The target is a TusA-related sulfurtransferase from Acinetobacter.

Target sequence: MNSQHVQKFVTVDAKNKPCPLPLLMLKRALKEHPHQALKLITSDPNSELDVIRFCHLRNIECDLTQISEIEFHFNIQCNGKNT

Starting binder: GFSREELEIIFEGFPRASPKTRVETMELLVEDLSERQARRVFRRLMQNPKLAPLIAPFLRRAARKASGSRRRFFRDLLAEALAVMKAQREAAQQ

The predicted pose of the binder on its target:
């Protein structure tokens, strides 16, 4: 829980988007917001591994919180290497 | 762009996707990839001949929207997809 406010993060709403769409939406958001933290929201459990693997390949810090069986939040830090 | 490893994640998910999701996937890919990378991606997808009938309508629509060299790019890929479909029909008659 971030007790200090995070002034800017961009939400990428990929609920009800099956694989591989959440990954493609994330990649686009990283390009469009190269210096902002992102929150990716997915509902397909198969996307969890895809997102984690993608972030690993790019050396991007990714923190997963599972909200429910059909809702996953990925807090994704962006350090300006996404352009 | 995408690395080869990142594209493999996409290729793993593409066959599991619904027809609608496959179209959305292709739309996002052509917005994000160079023509060289996009050509590689579509040719890789066409290695599964069952996907060529889905890919061809997308490429036709993309060519219709594009102009100049980009239209030719999509038309060339469309011709490849149609050739895969023809070859698959001929193989199925045996």
């Amino acid at each position: 829980m971030n007790s200090q406010h995070v002034q800017k993060f961009v939400t990428v709403d990929a609920k009800n988007k099956p694989c591989p769409l959440p990954l493609l939406m994330l990649k686009r958001a990283l390009k469009e917001h190269p210096h902002q933290a992102l929150k990716l929201i997915t509902s397909d459990p198969n996307s969890e591994l895809d997102v984690i693997r993608f972030c690993h390949l790019r050396n991007i810090e990714c923190d997963l919180t599972q909200i429910s069986e059909i809702e996953f939040h990925f807090n994704i830090q962006c350090n300006g290497k996404n352009t | 762009g995408f690395s080869r490893e990142e594209l493999e994640i996409i290729f793993e998910g593409f066959p599991r996707a619904s027809p609608k999701t496959r179209v959305e996937t292709m739309e996002l890919l052509v917005e994000d990839l160079s023509e060289r990378q996009a050509r590689r991606v579509f040719r890789r997808l066409m290695q599964n001949p069952k996907l060529a009938p889905l890919i061809a309508p997308f490429l036709r629509r993309a060519a219709r929207k594009a102009s100049g060299s980009r239209r030719r790019f999509f038309r060339d890929l469309l011709a490849e997809a149609l050739a895969v479909m023809k070859a698959q029909r001929e193989a199925a008659q045996q």

All structures and binding effects described here are computed, not measured.

## Position 21

Could Thr21→His cost the binder some of its grip on the target?

No, the predicted grip stays about as before. Like threonine, histidine rests against the target's Pro18 and Leu21, so the larger ring finds no new partner. The starting design remains the running best.

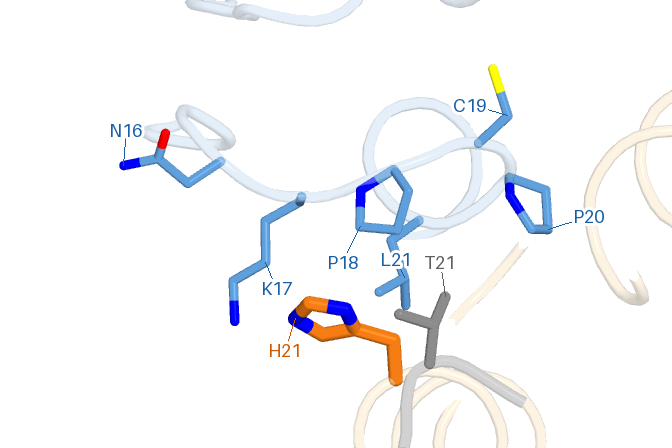
Thr21→His near the target's Pro18 and Leu21, with the old side chain gray, the new one orange and target residues blue. These views use one predicted model apiece and draw its polar contacts as dashes; the description keeps to bonds found in a majority of the models.

## Position 12

How does Glu12→Arg affect binding?

Very favourably: predicted binding improves greatly. This first-helix glutamate pairs with the target's Arg53 but sits close to the target's negative Asp50. Arginine gives up that pairing and forms a salt bridge with Asp50, and turning repulsion into attraction probably explains the gain. The edit is carried forward.

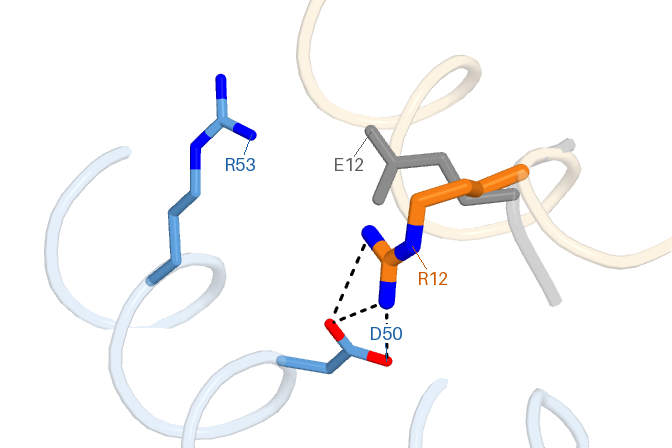
Glu12→Arg beside the target's Asp50 and Arg53.

## Position 12 again

What is the verdict on Arg12→Met?

Strongly detrimental, by prediction. Uncharged methionine cannot form arginine's salt bridge to the target's Asp50, and the model no longer places the binder reliably. This suggests that the positive charge itself matters, beyond the removal of a negative one. Arg12 stays.

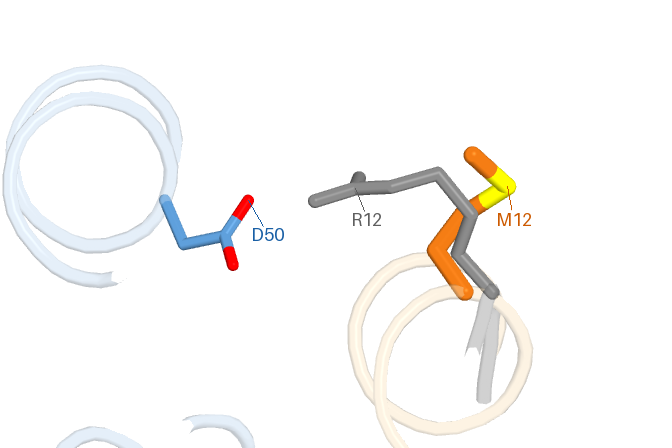
Arg12→Met near the target's Asp50.

## Positions 21 and 31

Is binding preserved with Thr21→Met and Glu31→Ser?

No, predicted binding falls sharply. In the running best, these second-helix residues meet the target separately: Thr21 touches Pro18 and Leu21, and Glu31 pairs with Arg28. Serine cannot form that salt bridge, but the variant's placement is too uncertain to show which edit does the harm. Both are dropped.

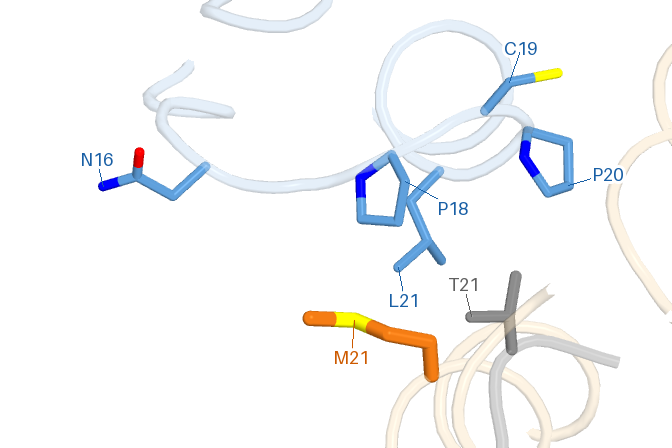
Thr21→Met near the target's Pro18, Pro20 and Leu21.

## Positions 5, 17 and 27

Could Glu5→Phe, Ala17→Leu and Glu27→Arg loosen the binder's hold?

No, the modelled hold tightens. Where Glu5 meets only the target's Leu57, phenylalanine also lies against Arg53 and Phe54. The binder's loop residue 17, previously without a steady partner, now reaches the target's Pro18 and Pro20. Neither side chain at binder position 27 makes lasting contact. Added nonpolar packing is a plausible cause, though no edit is isolated. All three join the running best.

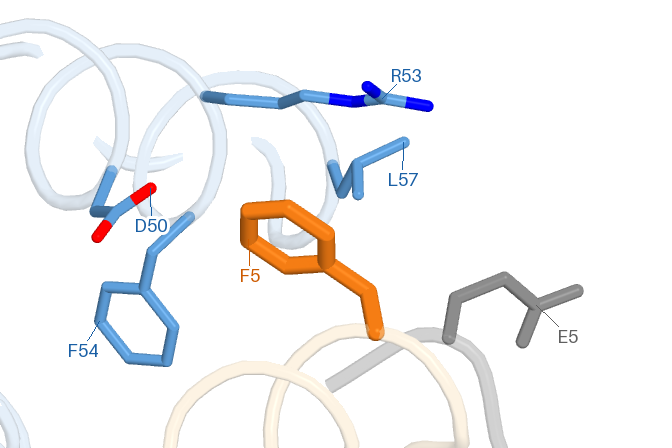
Glu5→Phe among the target's Asp50, Arg53, Phe54 and Leu57.

## Positions 24 and 31

What effect do Glu24→Leu and Glu31→Met have on binding?

A very unfavourable one: computed binding suffers badly. Leucine keeps the contact with the target's Leu21 but loses the salt bridge to Lys17. Methionine only grazes the target's Arg28, with which Glu31 pairs. These basic residues appear to prefer acidic partners, though the two losses cannot be weighed separately. Neither edit is kept.

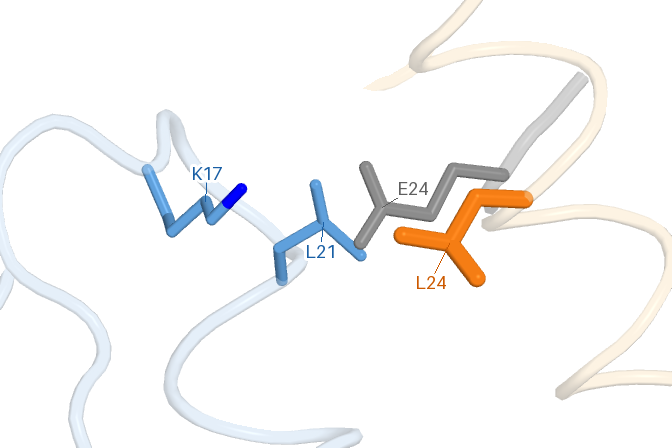
Glu24→Leu beside the target's Lys17 and Leu21.

## Positions 9 and 14

What is the verdict on Ile9→Thr with Phe14→Ile?

Highly detrimental in the prediction. The binder's Ile9 nestles against the target's Pro20, Leu23 and Asp50, while threonine retains only Leu23. Binder residue 14 just brushes the target's Pro20 either way. A polar hydroxyl in a largely greasy spot may be the problem, although Phe14 could also support the binder's fold. The running best is unchanged.

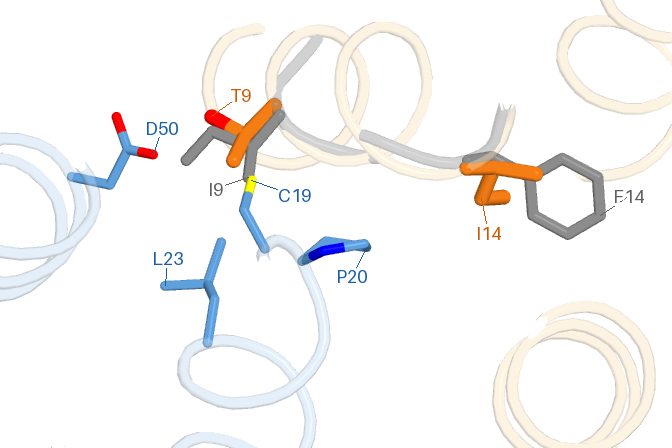
Ile9→Thr and Phe14→Ile near the target's Pro20, Leu23 and Asp50.

## Positions 6 and 29

Does binding survive Glu6→Asp and Leu29→Val?

It is predicted to be much reduced. The binder's Glu6 lies against the target's Leu23, Lys27 and Phe54 and forms salt bridges with Lys27 and Arg58; the shorter aspartate keeps only the Arg58 bridge. Valine scarcely reaches the target's Leu24, and the binder's Phe2 loses that contact too. Thinner cover over Leu24 may contribute, but neither edit is isolated. Both are discarded.

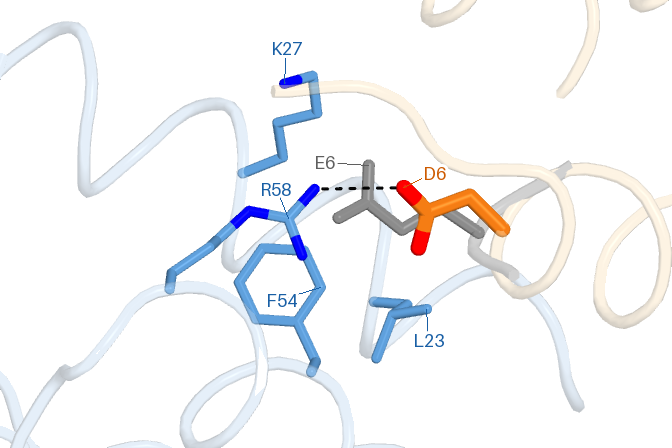
Glu6→Asp facing the target's Leu23, Lys27, Phe54 and Arg58.

## Positions 9 and 12

Could Ile9→Thr and Arg12→Leu weaken the binder's grip?

Yes, the predicted grip loosens greatly. Threonine still touches the target's Pro20 and Leu23 but misses Asp50, and leucine finds no steady partner in place of arginine's salt bridge. The lost charge fits the methionine result, though threonine may add to the damage. Ile9 and Arg12 stay.

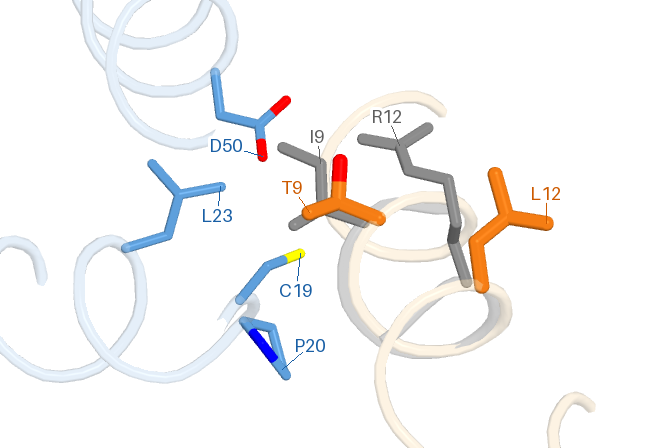
Ile9→Thr and Arg12→Leu near the target's Pro20, Leu23 and Asp50.

## Position 90

How does binding respond to Glu90→Ala?

Neutrally: modelled binding is about the same. Neither side chain at this site in the binder's fifth helix makes steady contact with the target, so there is presumably little to gain or lose. The edit is not kept.

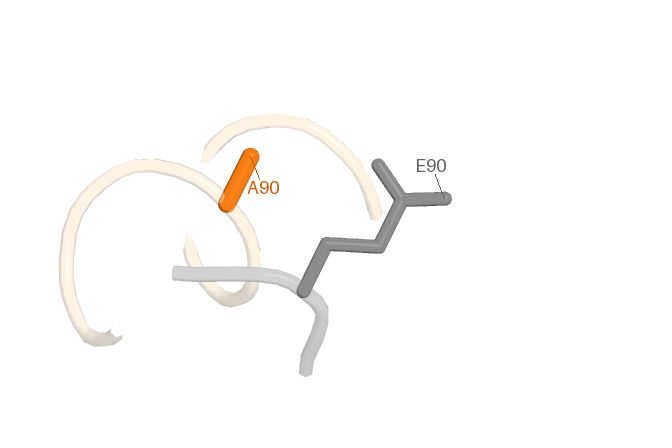
Glu90→Ala, with no target residue close enough to draw.

## Positions 10, 24 and 29

What is the verdict on Ile10→Ala, Glu24→Gln and Leu29→Phe?

Strongly detrimental, as computed. Alanine keeps isoleucine's contact with the target's Pro20 but loses the target's Leu24. Glutamine still touches the target's Leu21 but offers Lys17 a hydrogen bond instead of a salt bridge. Phenylalanine meets the target's Leu24, as leucine does. Lost packing, lost charge or the added bulk could each contribute. None is carried forward.

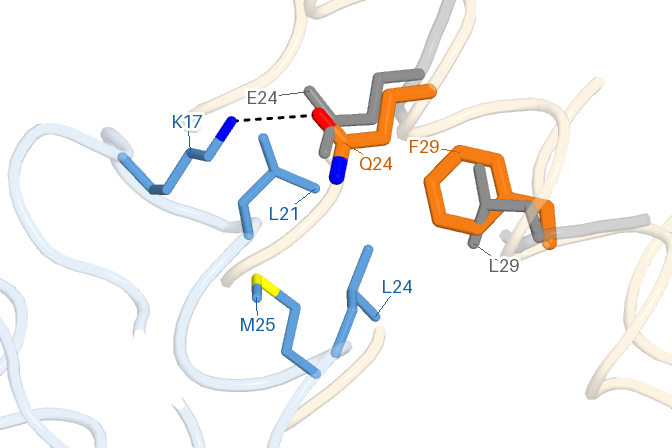
Glu24→Gln and Leu29→Phe near the target's Lys17, Leu21, Leu24 and Met25.

## Positions 6, 28 and 31

Is binding preserved with Glu6→Leu, Leu28→Thr and Glu31→Tyr?

No, it is predicted to decline. Leucine gains the target's Leu24 but gives up Phe54 and the salt bridges to Lys27 and Arg58. Threonine keeps the target's Leu24 but loses Arg28, and tyrosine also lets go of Arg28. Leaving that arginine without two of its partners is one possible cause among several. The running best stands.

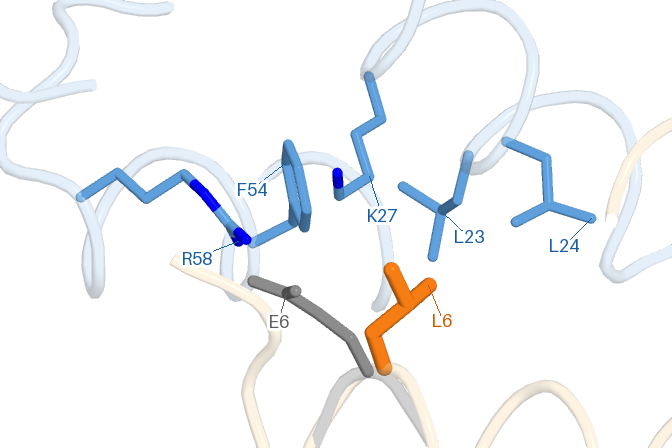
Glu6→Leu among the target's Leu23, Leu24, Lys27, Phe54 and Arg58.

## Positions 9 and 21

Could Ile9→Val and Thr21→His cost the binder some grip?

No, the computed grip tightens. Valine retains the target's Pro20, Leu23 and Asp50, and histidine retains Pro18 and Leu21. The binder's Glu24 adds packing against the target's Lys17, but these nearly unchanged contacts explain little. Histidine alone made little difference earlier, which hints at valine, though the surrounding design has since changed. This variant becomes the running best.

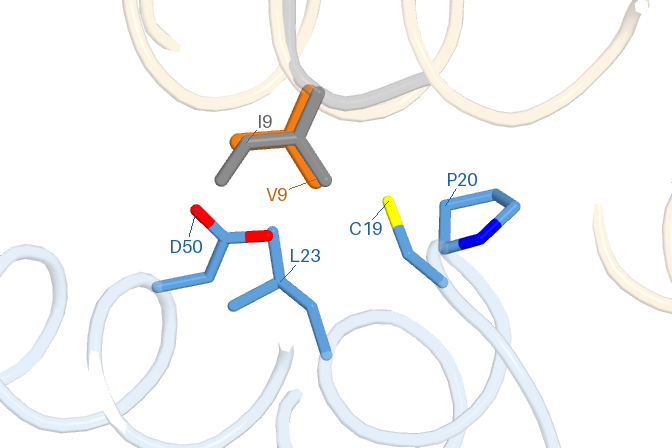
Ile9→Val beside the target's Pro20, Leu23 and Asp50.

## Position 21 again

What does His21→Tyr do to binding?

Very little: predicted binding is essentially unaltered. Tyrosine keeps the packing against the target's Pro18 and Leu21 and adds a hydrogen bond to the backbone of Asn16. That bond may merely replace one with water. His21 stays.

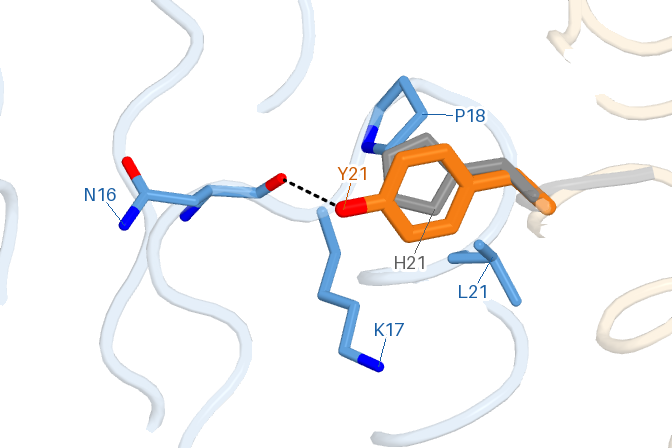
His21→Tyr near the target's Asn16, Pro18 and Leu21.

## Position 6

What is the verdict on Glu6→Ser?

Neutral, in the model. Serine only skims the target's Leu23, Lys27 and Phe54 and loses both salt bridges, while the binder's Phe2 slips off the target's Leu24. These contacts appear dispensable here, which suggests that the earlier losses involving position 6 owe more to the accompanying edits. Glu6 is retained.

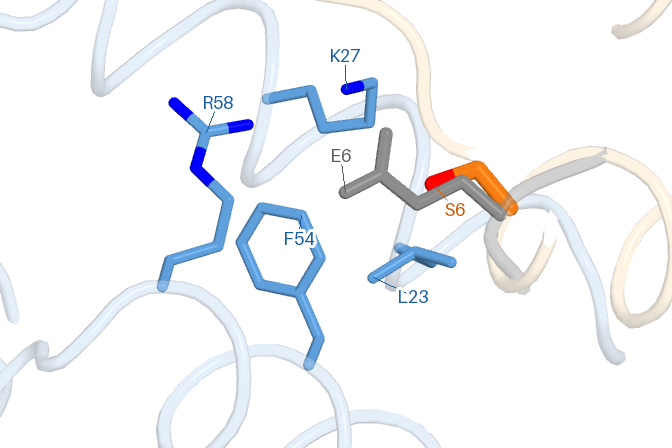
Glu6→Ser facing the target's Leu23, Lys27, Phe54 and Arg58.

## Positions 9, 10 and 31

Is binding maintained with Val9→Leu, Ile10→Phe and Glu31→Trp?

No, it is predicted to drop steeply. Leucine loses the target's Pro20 and Leu23, keeping only Asp50, and phenylalanine keeps Pro20 but loses Leu24. Tryptophan lies against the target's Arg28, Lys31 and Glu32, but the salt bridges from binder positions 31 and 32 to Arg28 disappear. The larger side chains may disturb the fit, though none is isolated. All are dropped.

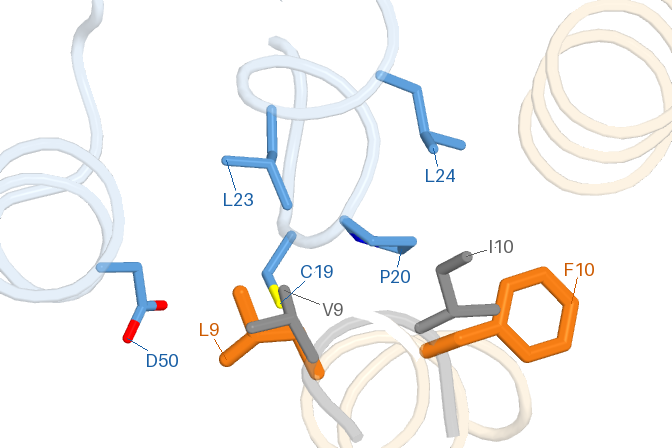
Val9→Leu and Ile10→Phe near the target's Pro20, Leu23, Leu24 and Asp50.

## What the target wants

The best design overall carries Glu5→Phe, Ile9→Val, Glu12→Arg, Ala17→Leu, Thr21→His and Glu27→Arg, and is predicted to bind far better than the start.

Final binder: GFSRFELEVIFRGFPRLSPKHRVETMRLLVEDLSERQARRVFRRLMQNPKLAPLIAPFLRRAARKASGSRRRFFRDLLAEALAVMKAQREAAQQ

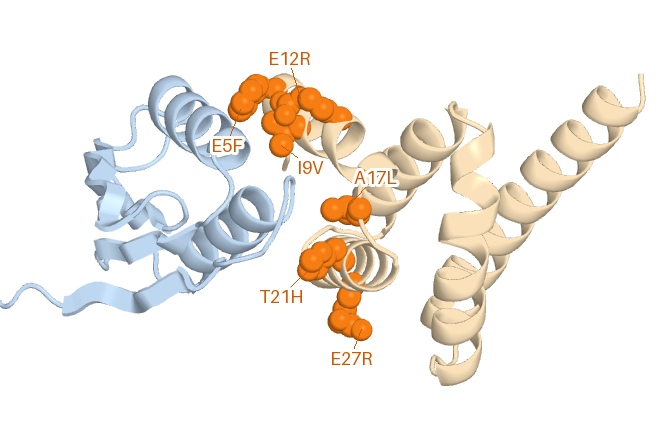
The final complex, with the target pale blue, the binder pale orange and the side chains that differ from the start as orange spheres.

The predictions most clearly favour a positive side chain at binder position 12, opposite the target's Asp50. With less certainty, since these edits come in groups, they favour acids at binder positions 24 and 31, facing the target's Lys17 and Arg28.

They also favour nonpolar packing: the binder's Phe5 against the target's Phe54 and Leu57, a compact valine at position 9 against Pro20 and Leu23, and leucine at position 17 against Pro18 and Pro20. The binder's Ile10, Leu28 and Leu29 cover the target's Leu24. Binder positions 6, 21 and 90 tolerate some change.

The predictions argue against an acidic or uncharged residue at position 12. More tentatively, they disfavour removing the acids at 24 and 31, placing threonine or leucine at 9, and giving up packing against the target's Leu24 from positions 10 and 29.